# Mutating a nanobody against a Rhizobium DUF6894 protein

The target is a DUF6894 domain-containing protein from Rhizobium.

Target sequence: MPRFYFNVVSDTGTVVDPDGSELATIEDARREAVQDARALMSQAILSGKDISARKIYICDEQGSLLLIVPFADTIRSAD

Starting nanobody, numbered sequentially rather than by an antibody scheme: QVQLVESGGGLVQPGRSLRLSCAASGYSIRNMAMAWYRQAPGKQRELVASIDPLGVTKYADSVKGRFTISRDNGKNTVYLQMNSLKPEDTAVYYCNVLGGSYWGQGTQVTVSS

Structure prediction before any mutation:
Amino acid sequence: MPRFYFNVVSDTGTVVDPDGSELATIEDARREAVQDARALMSQAILSGKDISARKIYICDEQGSLLLIVPFADTIRSAD
Amino acid sequence: QVQLVESGGGLVQPGRSLRLSCAASGYSIRNMAMAWYRQAPGKQRELVASIDPLGVTKYADSVKGRFTISRDNGKNTVYLQMNSLKPEDTAVYYCNVLGGSYWGQGTQVTVSS
Repeated sequence: MPRFYFNVVSDTGTVVDPDGSELATIEDARREAVQDARALMSQAILSGKDISARKIYICDEQGSLLLIVPFADTIRSAD
Repeated sequence: QVQLVESGGGLVQPGRSLRLSCAASGYSIRNMAMAWYRQAPGKQRELVASIDPLGVTKYADSVKGRFTISRDNGKNTVYLQMNSLKPEDTAVYYCNVLGGSYWGQGTQVTVSS
């Protein structure tokens, strides 16, 4: 199974995923990134922080950037 | 599931140019790495060019300096500009997400006198 790496990118730096996750498809990786982004935003909101400007960069084992998942795209826009 | 439709192929003489298009539907390709592949008769499909979400491009050695991959996220479309075409460029050309396993019909490019 392919291994995907989920790096969290912000204006202050990048939190690198050192281990990665074995997932069958890039779509599975996208779904995991969506869940991770929402969990992180939920925790940040409880501390009074808005981190929706962050992004997850999904990379392969060679370091190639396959997909960007912006935190803001994982939640619905306000009415 | 992304639906990808290739177009722009044809029969051309050596030294001429073609521009291929890959129109995507189903969802936005803005944040995805995209690629062009080609398959000549009797050969395995090979990666020709890729472009990542940040605009970083990579090319097979056989096409460097002659082919240019680009994207227009507003049109949800990826392009391959093919200059200085040679008979060995004859193939069916496919676009896909980078590393994708589902293939459309492709577009035939034939370079012949």

All structures and binding effects described here are predictions from modelled interfaces, not measurements.

## N31T

The first mutant puts threonine in place of CDR1's N31, which lies against the target's I68 and shares a backbone hydrogen bond with it. The calculation disfavors the change. T31 keeps both interactions, so the contacts do not explain the loss. The starting nanobody remains the working design.

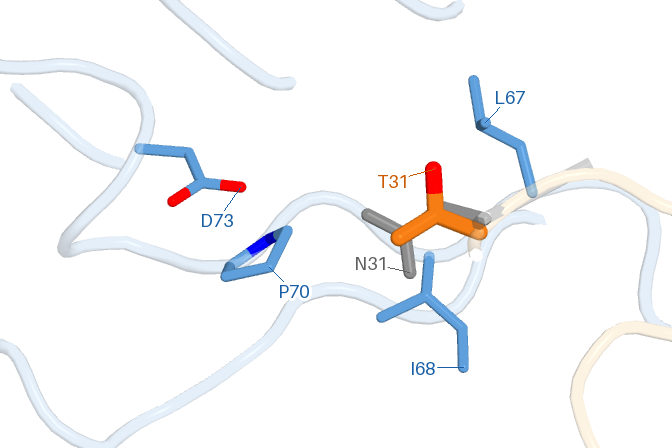
N31T beside the target's L67, I68, P70 and D73, with the old side chain gray, the new one orange and target residues blue. Dashes in these pictures mark polar contacts in a single prediction; the description keeps to bonds found in a majority of the models.

## D52W

D52, in CDR2, only grazes the target's L65. Tryptophan here is strongly disfavored, and the mutant cannot be placed on the target with confidence. The large indole ring may not fit, or the loop may need aspartate to hold its shape.

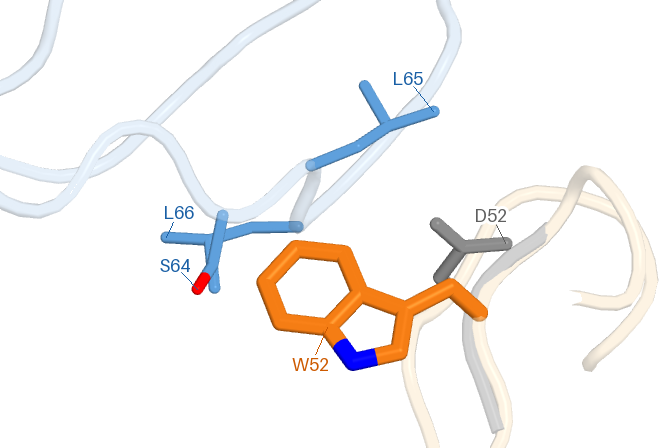
D52W laid onto the earlier design's pose, near the target's S64, L65 and L66.

## K58R and G99Y

K58 in CDR2 hydrogen-bonds to the target's S64, while G99 in CDR3 makes no lasting contact. The pair of mutations is favored and becomes the working design.

R58 merely brushes S64. Y99, however, nestles against the target's P2, F4, D60 and L66, hydrogen-bonds to D60, and forms a backbone hydrogen bond with I26. The backbone of the nanobody's S101 also bonds to the target's E27. An aromatic ring covering a largely nonpolar patch is a plausible source of the gain, though neither mutation is tested alone.

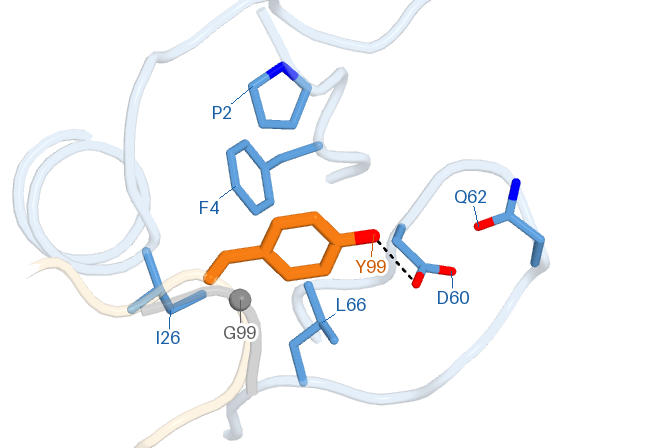
G99Y with the old binder laid onto the new pose, among the target's P2, F4, I26, D60, Q62 and L66.

## A33P

A33 in CDR1 rests on L66, a strand residue of the target, and their backbones are hydrogen-bonded. Proline is heavily disfavored by the calculation, and no reliable complex emerges. It has no amide hydrogen to donate and restricts the main chain, so it probably disrupts this backbone pairing.

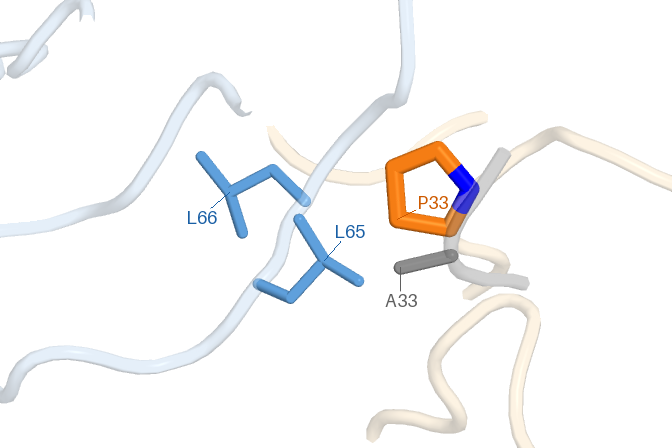
A33P next to the target's L65 and L66.

## Y99F and G100H

This CDR3 mutant removes the hydroxyl from Y99, which bonds to the target's D60, and adds a side chain at G100, which skims the target's I26 and E27. The combination is disfavored.

F99 holds on to P2, F4, L66 and the I26 backbone but loses D60. H100 leans on E27 and hydrogen-bonds to it, while the nanobody's S101 loses its backbone bond to that glutamate. Either the missing hydroxyl or the loss of glycine's flexibility could be responsible.

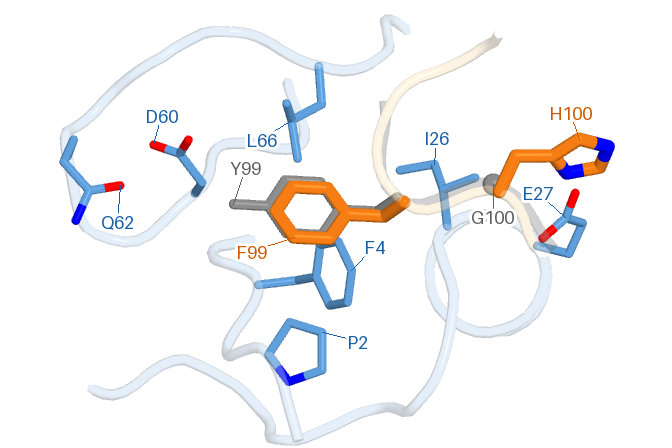
Y99F and G100H with the target's P2, F4, I26, E27, D60, Q62 and L66.

## P53T and Y102T

P53 in CDR2 sits against the target's L65 and I68, and Y102 in CDR3 has only a glancing contact with the target's E27. The calculation disfavors threonine at the two positions together.

T53 hydrogen-bonds to the L65 backbone but gives up I68, and T102 stays peripheral. The nanobody's D52 and R58 gain bonds to the target backbone at L65 and Q62, and its S101 meets the target's T25. These additions may not make up for proline's rigidity and nonpolar contact, although Y102T could also contribute.

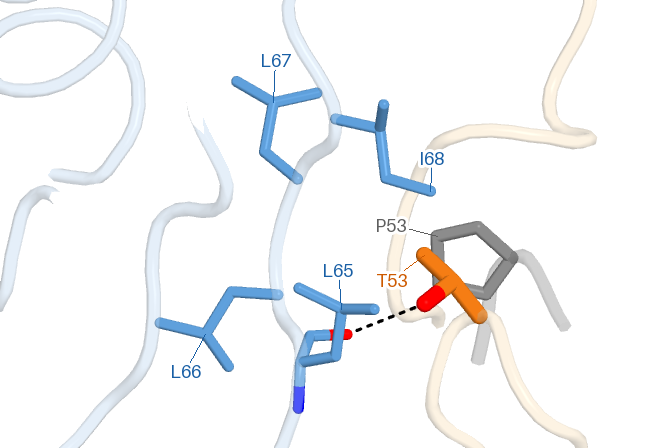
P53T alongside the target's L65, L66, L67 and I68.

## Y99V

Valine now replaces Y99, whose ring reaches the target's P2, F4, D60 and L66. This mutant is disfavored. V99 touches only I26 and L66, the hydrogen bonds to I26 and D60 disappear, and the nanobody's S101 backbone lets go of E27. Valine seems too short to span the patch.

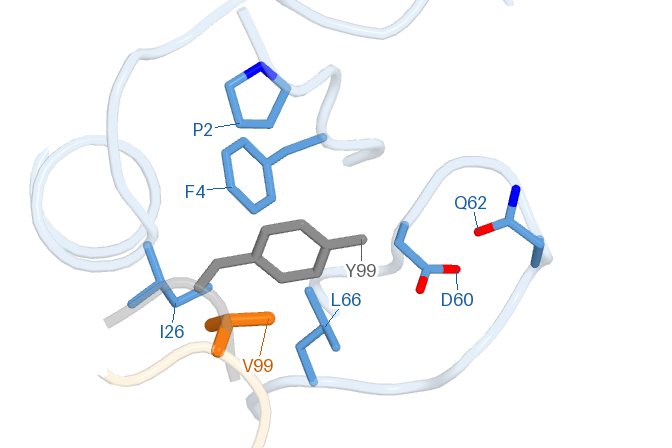
Y99V among the target's P2, F4, I26, D60, Q62 and L66.

## Y99W

The same tyrosine, with its contacts running from the target's P2 and F4 to L66, is exchanged for a larger aromatic. Tryptophan is disfavored by the calculation. Like valine, it contacts only I26 and L66 and loses the same hydrogen bonds. Since a smaller and a larger residue give the same pattern, the site probably selects for shape rather than hydrophobic bulk. Y99 stays.

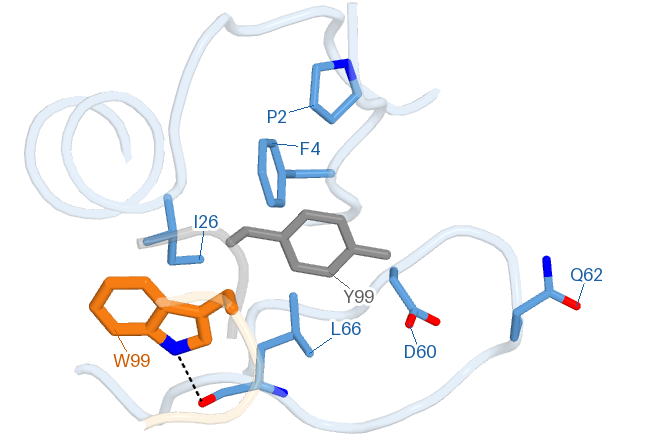
Y99W among the target's P2, F4, I26, D60, Q62 and L66.

## L98I

L98 in CDR3 lies against the target's L66, and the mutation moves its side-chain branch closer to the backbone. The calculation favors isoleucine, which joins the working design.

I98 still touches L66, and the neighboring Y99 actually loses its contact and hydrogen bond with the target's D60. The contacts therefore do not account for the gain, though β-branching might steady the loop. The D60 bond appears to be dispensable.

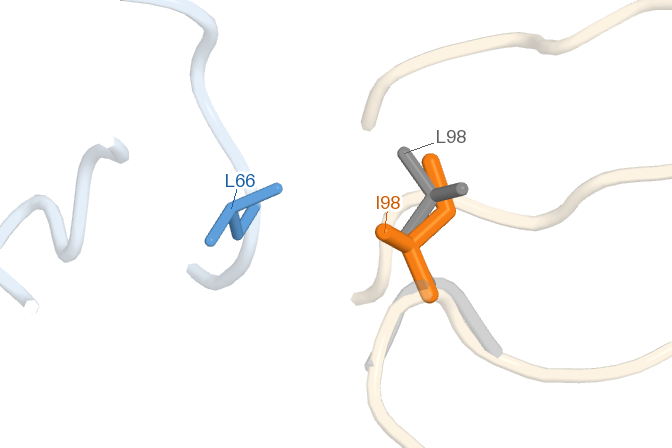
L98I beside the target's L66.

## A33L and G100N

A33 pairs with the backbone of the target's L66, and G100 lightly touches the target's I26 and E27. Enlarging both, to leucine and asparagine, is disfavored.

L33 preserves the pairing and adds contact with L65, while N100 just brushes I26. The nanobody's Y27 bonds to the target's E27, and Y99 recovers D60, but S101 loses both its backbone and side-chain bonds to E27. That loss may be the cost, though it cannot be assigned to either mutation.

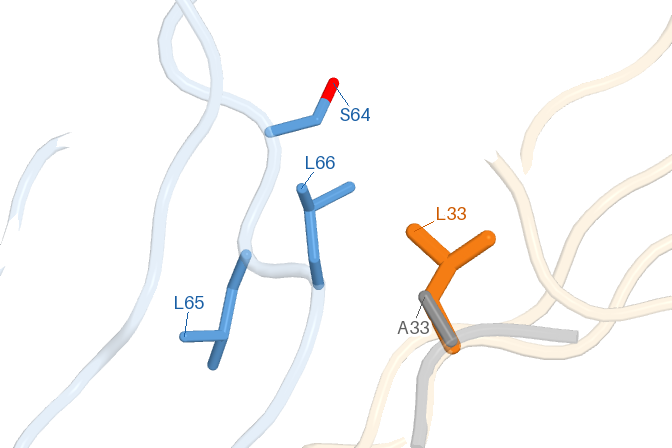
A33L next to the target's S64, L65 and L66.

## N31G and M32F

In CDR1, N31 contacts the target's I68 and M32 lies on its L67. The calculation is essentially indifferent to glycine and phenylalanine here, so the working design is unchanged.

G31 keeps the backbone bond to I68 but loses the packing, while the nanobody's L54 picks up contact with I68. F32 reaches the target's I26 as well as L67. A gain at one position may be cancelling a loss at the other.

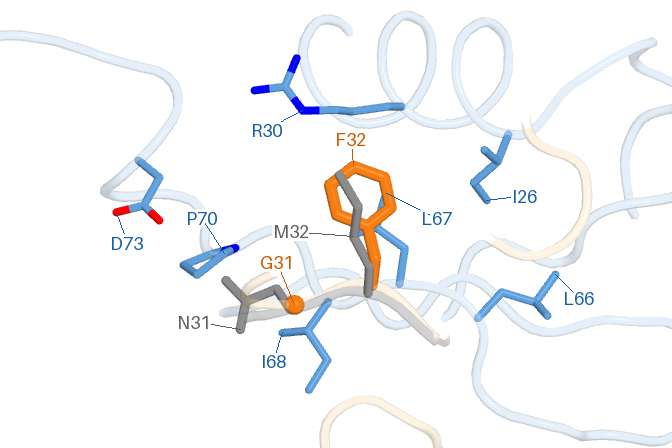
N31G and M32F with the target's I26, R30, L66, L67, I68, P70 and D73.

## P53L and I98S

P53, against the target's L65 and I68, becomes leucine, and I98, against its L66, becomes serine. This mutant is disfavored by the calculation.

L53 spreads along the strand from L65 to I68 and bonds to the L65 backbone, and the nanobody's D52 and R58 gain contacts too. But S98 hardly reaches I26 or L66, the nanobody's N31 loses its hold on I68, and its V97 leaves I26. More contact through CDR2 apparently fails to offset the weakened grip of CDR1 and CDR3.

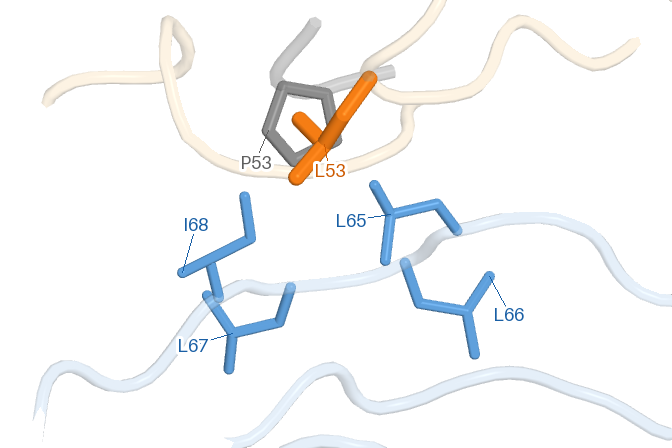
P53L alongside the target's L65, L66, L67 and I68.

## N31T and A33L

Here two earlier mutations are combined, at the CDR1 residues whose backbones pair with the target's I68 and L66. The calculation strongly disfavors the result.

Both pairings survive, and T31 even adds a bond to the I68 backbone. The nanobody's S101 loses its backbone bond to the target's E27, as it did in the other A33L mutant, hinting that bulk at 33 disturbs CDR3. The contacts explain little of so large a penalty.

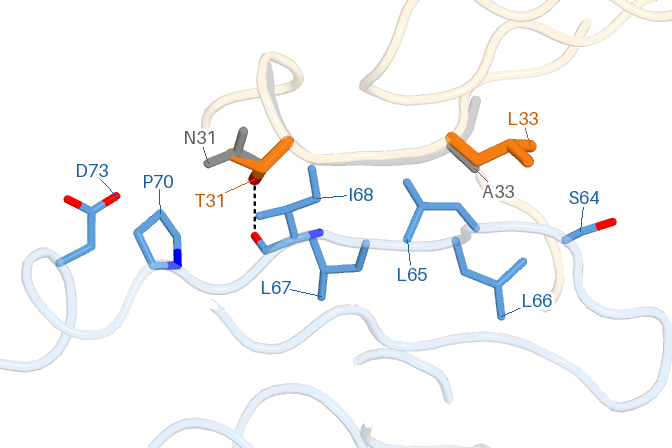
N31T and A33L with the target's S64 through I68, P70 and D73.

## L54M

L54 in CDR2 rests against the target's L65. Methionine is neither favored nor disfavored to any real extent. M54 makes the same contact, suggesting that either nonpolar side chain serves, and leucine is kept.

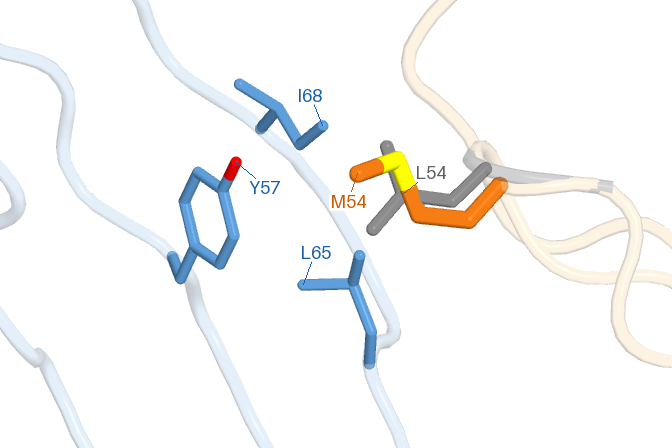
L54M near the target's Y57, L65 and I68.

## M32Y

M32, lying on the target's L67, is now mutated on its own, to tyrosine. The change is favored by the calculation and is carried forward.

Y32 bridges L67 on the strand and I26 on a helix, probably burying more nonpolar surface than methionine can. F32 made the same contacts without a net gain, but it came with N31G, so the comparison does not establish a role for the hydroxyl.

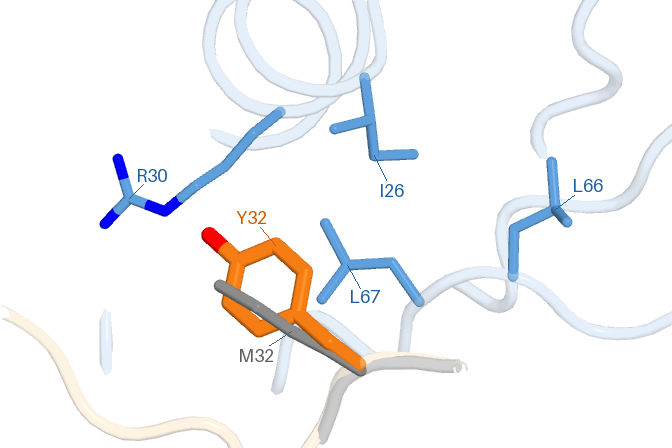
M32Y with the target's I26, R30, L66 and L67.

## A33I and D52L

A33 is paired with the target's L66, and D52 now sits against its L65. Isoleucine and leucine in their places are strongly disfavored, leaving no dependable model of the complex. Although the target strand is hydrophobic, these larger residues may crowd it. The effect cannot be divided between them.

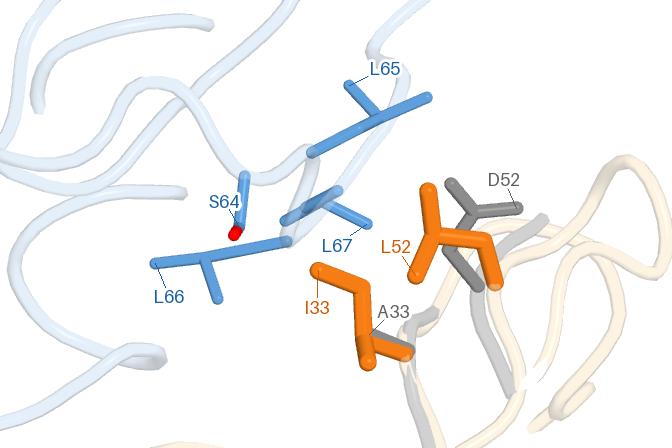
A33I and D52L laid onto the earlier design's pose, near the target's S64, L65, L66 and L67.

## N31I and S101I

This mutant places isoleucine at N31, which contacts the target's I68, and at S101, which bonds to the target's E27 through both backbone and side chain. The calculation disfavors it by a wide margin.

I31 keeps the backbone bond to I68 but shifts its packing to L67. I101 lies against the target's T25 and makes no bond to E27. Depriving that carboxylate of a polar partner is a likely cost, though N31I may share the responsibility.

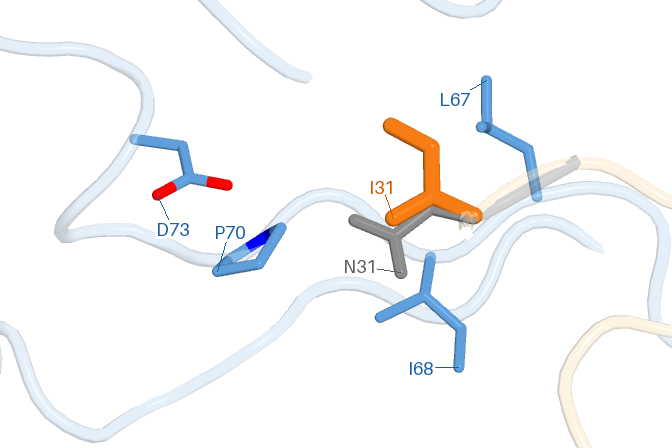
N31I beside the target's L67, I68, P70 and D73.

## The final design

The best design carries M32Y, K58R, L98I and G99Y. The calculation strongly favors it over the starting nanobody, and its interface is predicted with confidence.

Final sequence: QVQLVESGGGLVQPGRSLRLSCAASGYSIRNYAMAWYRQAPGKQRELVASIDPLGVTRYADSVKGRFTISRDNGKNTVYLQMNSLKPEDTAVYYCNVIYGSYWGQGTQVTVSS

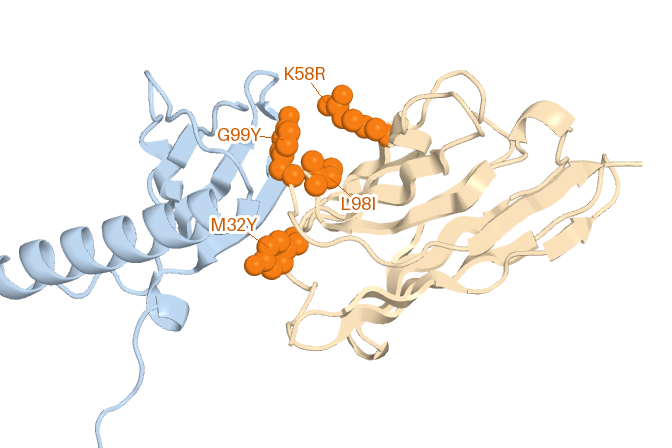
The final complex, with the target pale blue, the nanobody pale orange and the side chains that differ from the start as orange spheres.

## What the predictions favor against this target

The predictions favor a binder that pairs its backbone with the target's L65 to I68 strand and covers the surrounding nonpolar surface. In CDR1, N31 and a small A33 make the backbone bonds, while an aromatic at 32, best supported as tyrosine, bridges the target's L67 and I26. In CDR2, D52 and P53 are best retained against L65, and either leucine or methionine suits 54. R58 is carried along without evidence of a benefit of its own.

In CDR3, the nonpolar V97 and I98 meet the target's I26 and L66. Position 99 prefers tyrosine, which reaches P2 and F4 while its backbone bonds to I26. A small, polar S101 complements the target's E27.

The changes to avoid are proline at 33, tryptophan at 52, threonine at 31, and valine or tryptophan at 99. Larger residues at 33 and 100, replacements for P53, serine at 98 and isoleucine at 101 are also suspect, though they appear only in double mutants. Extra contacts alone are a poor guide: several disfavored mutants gain them while losing the bonds between S101 and the target's E27 or between N31 and its I68.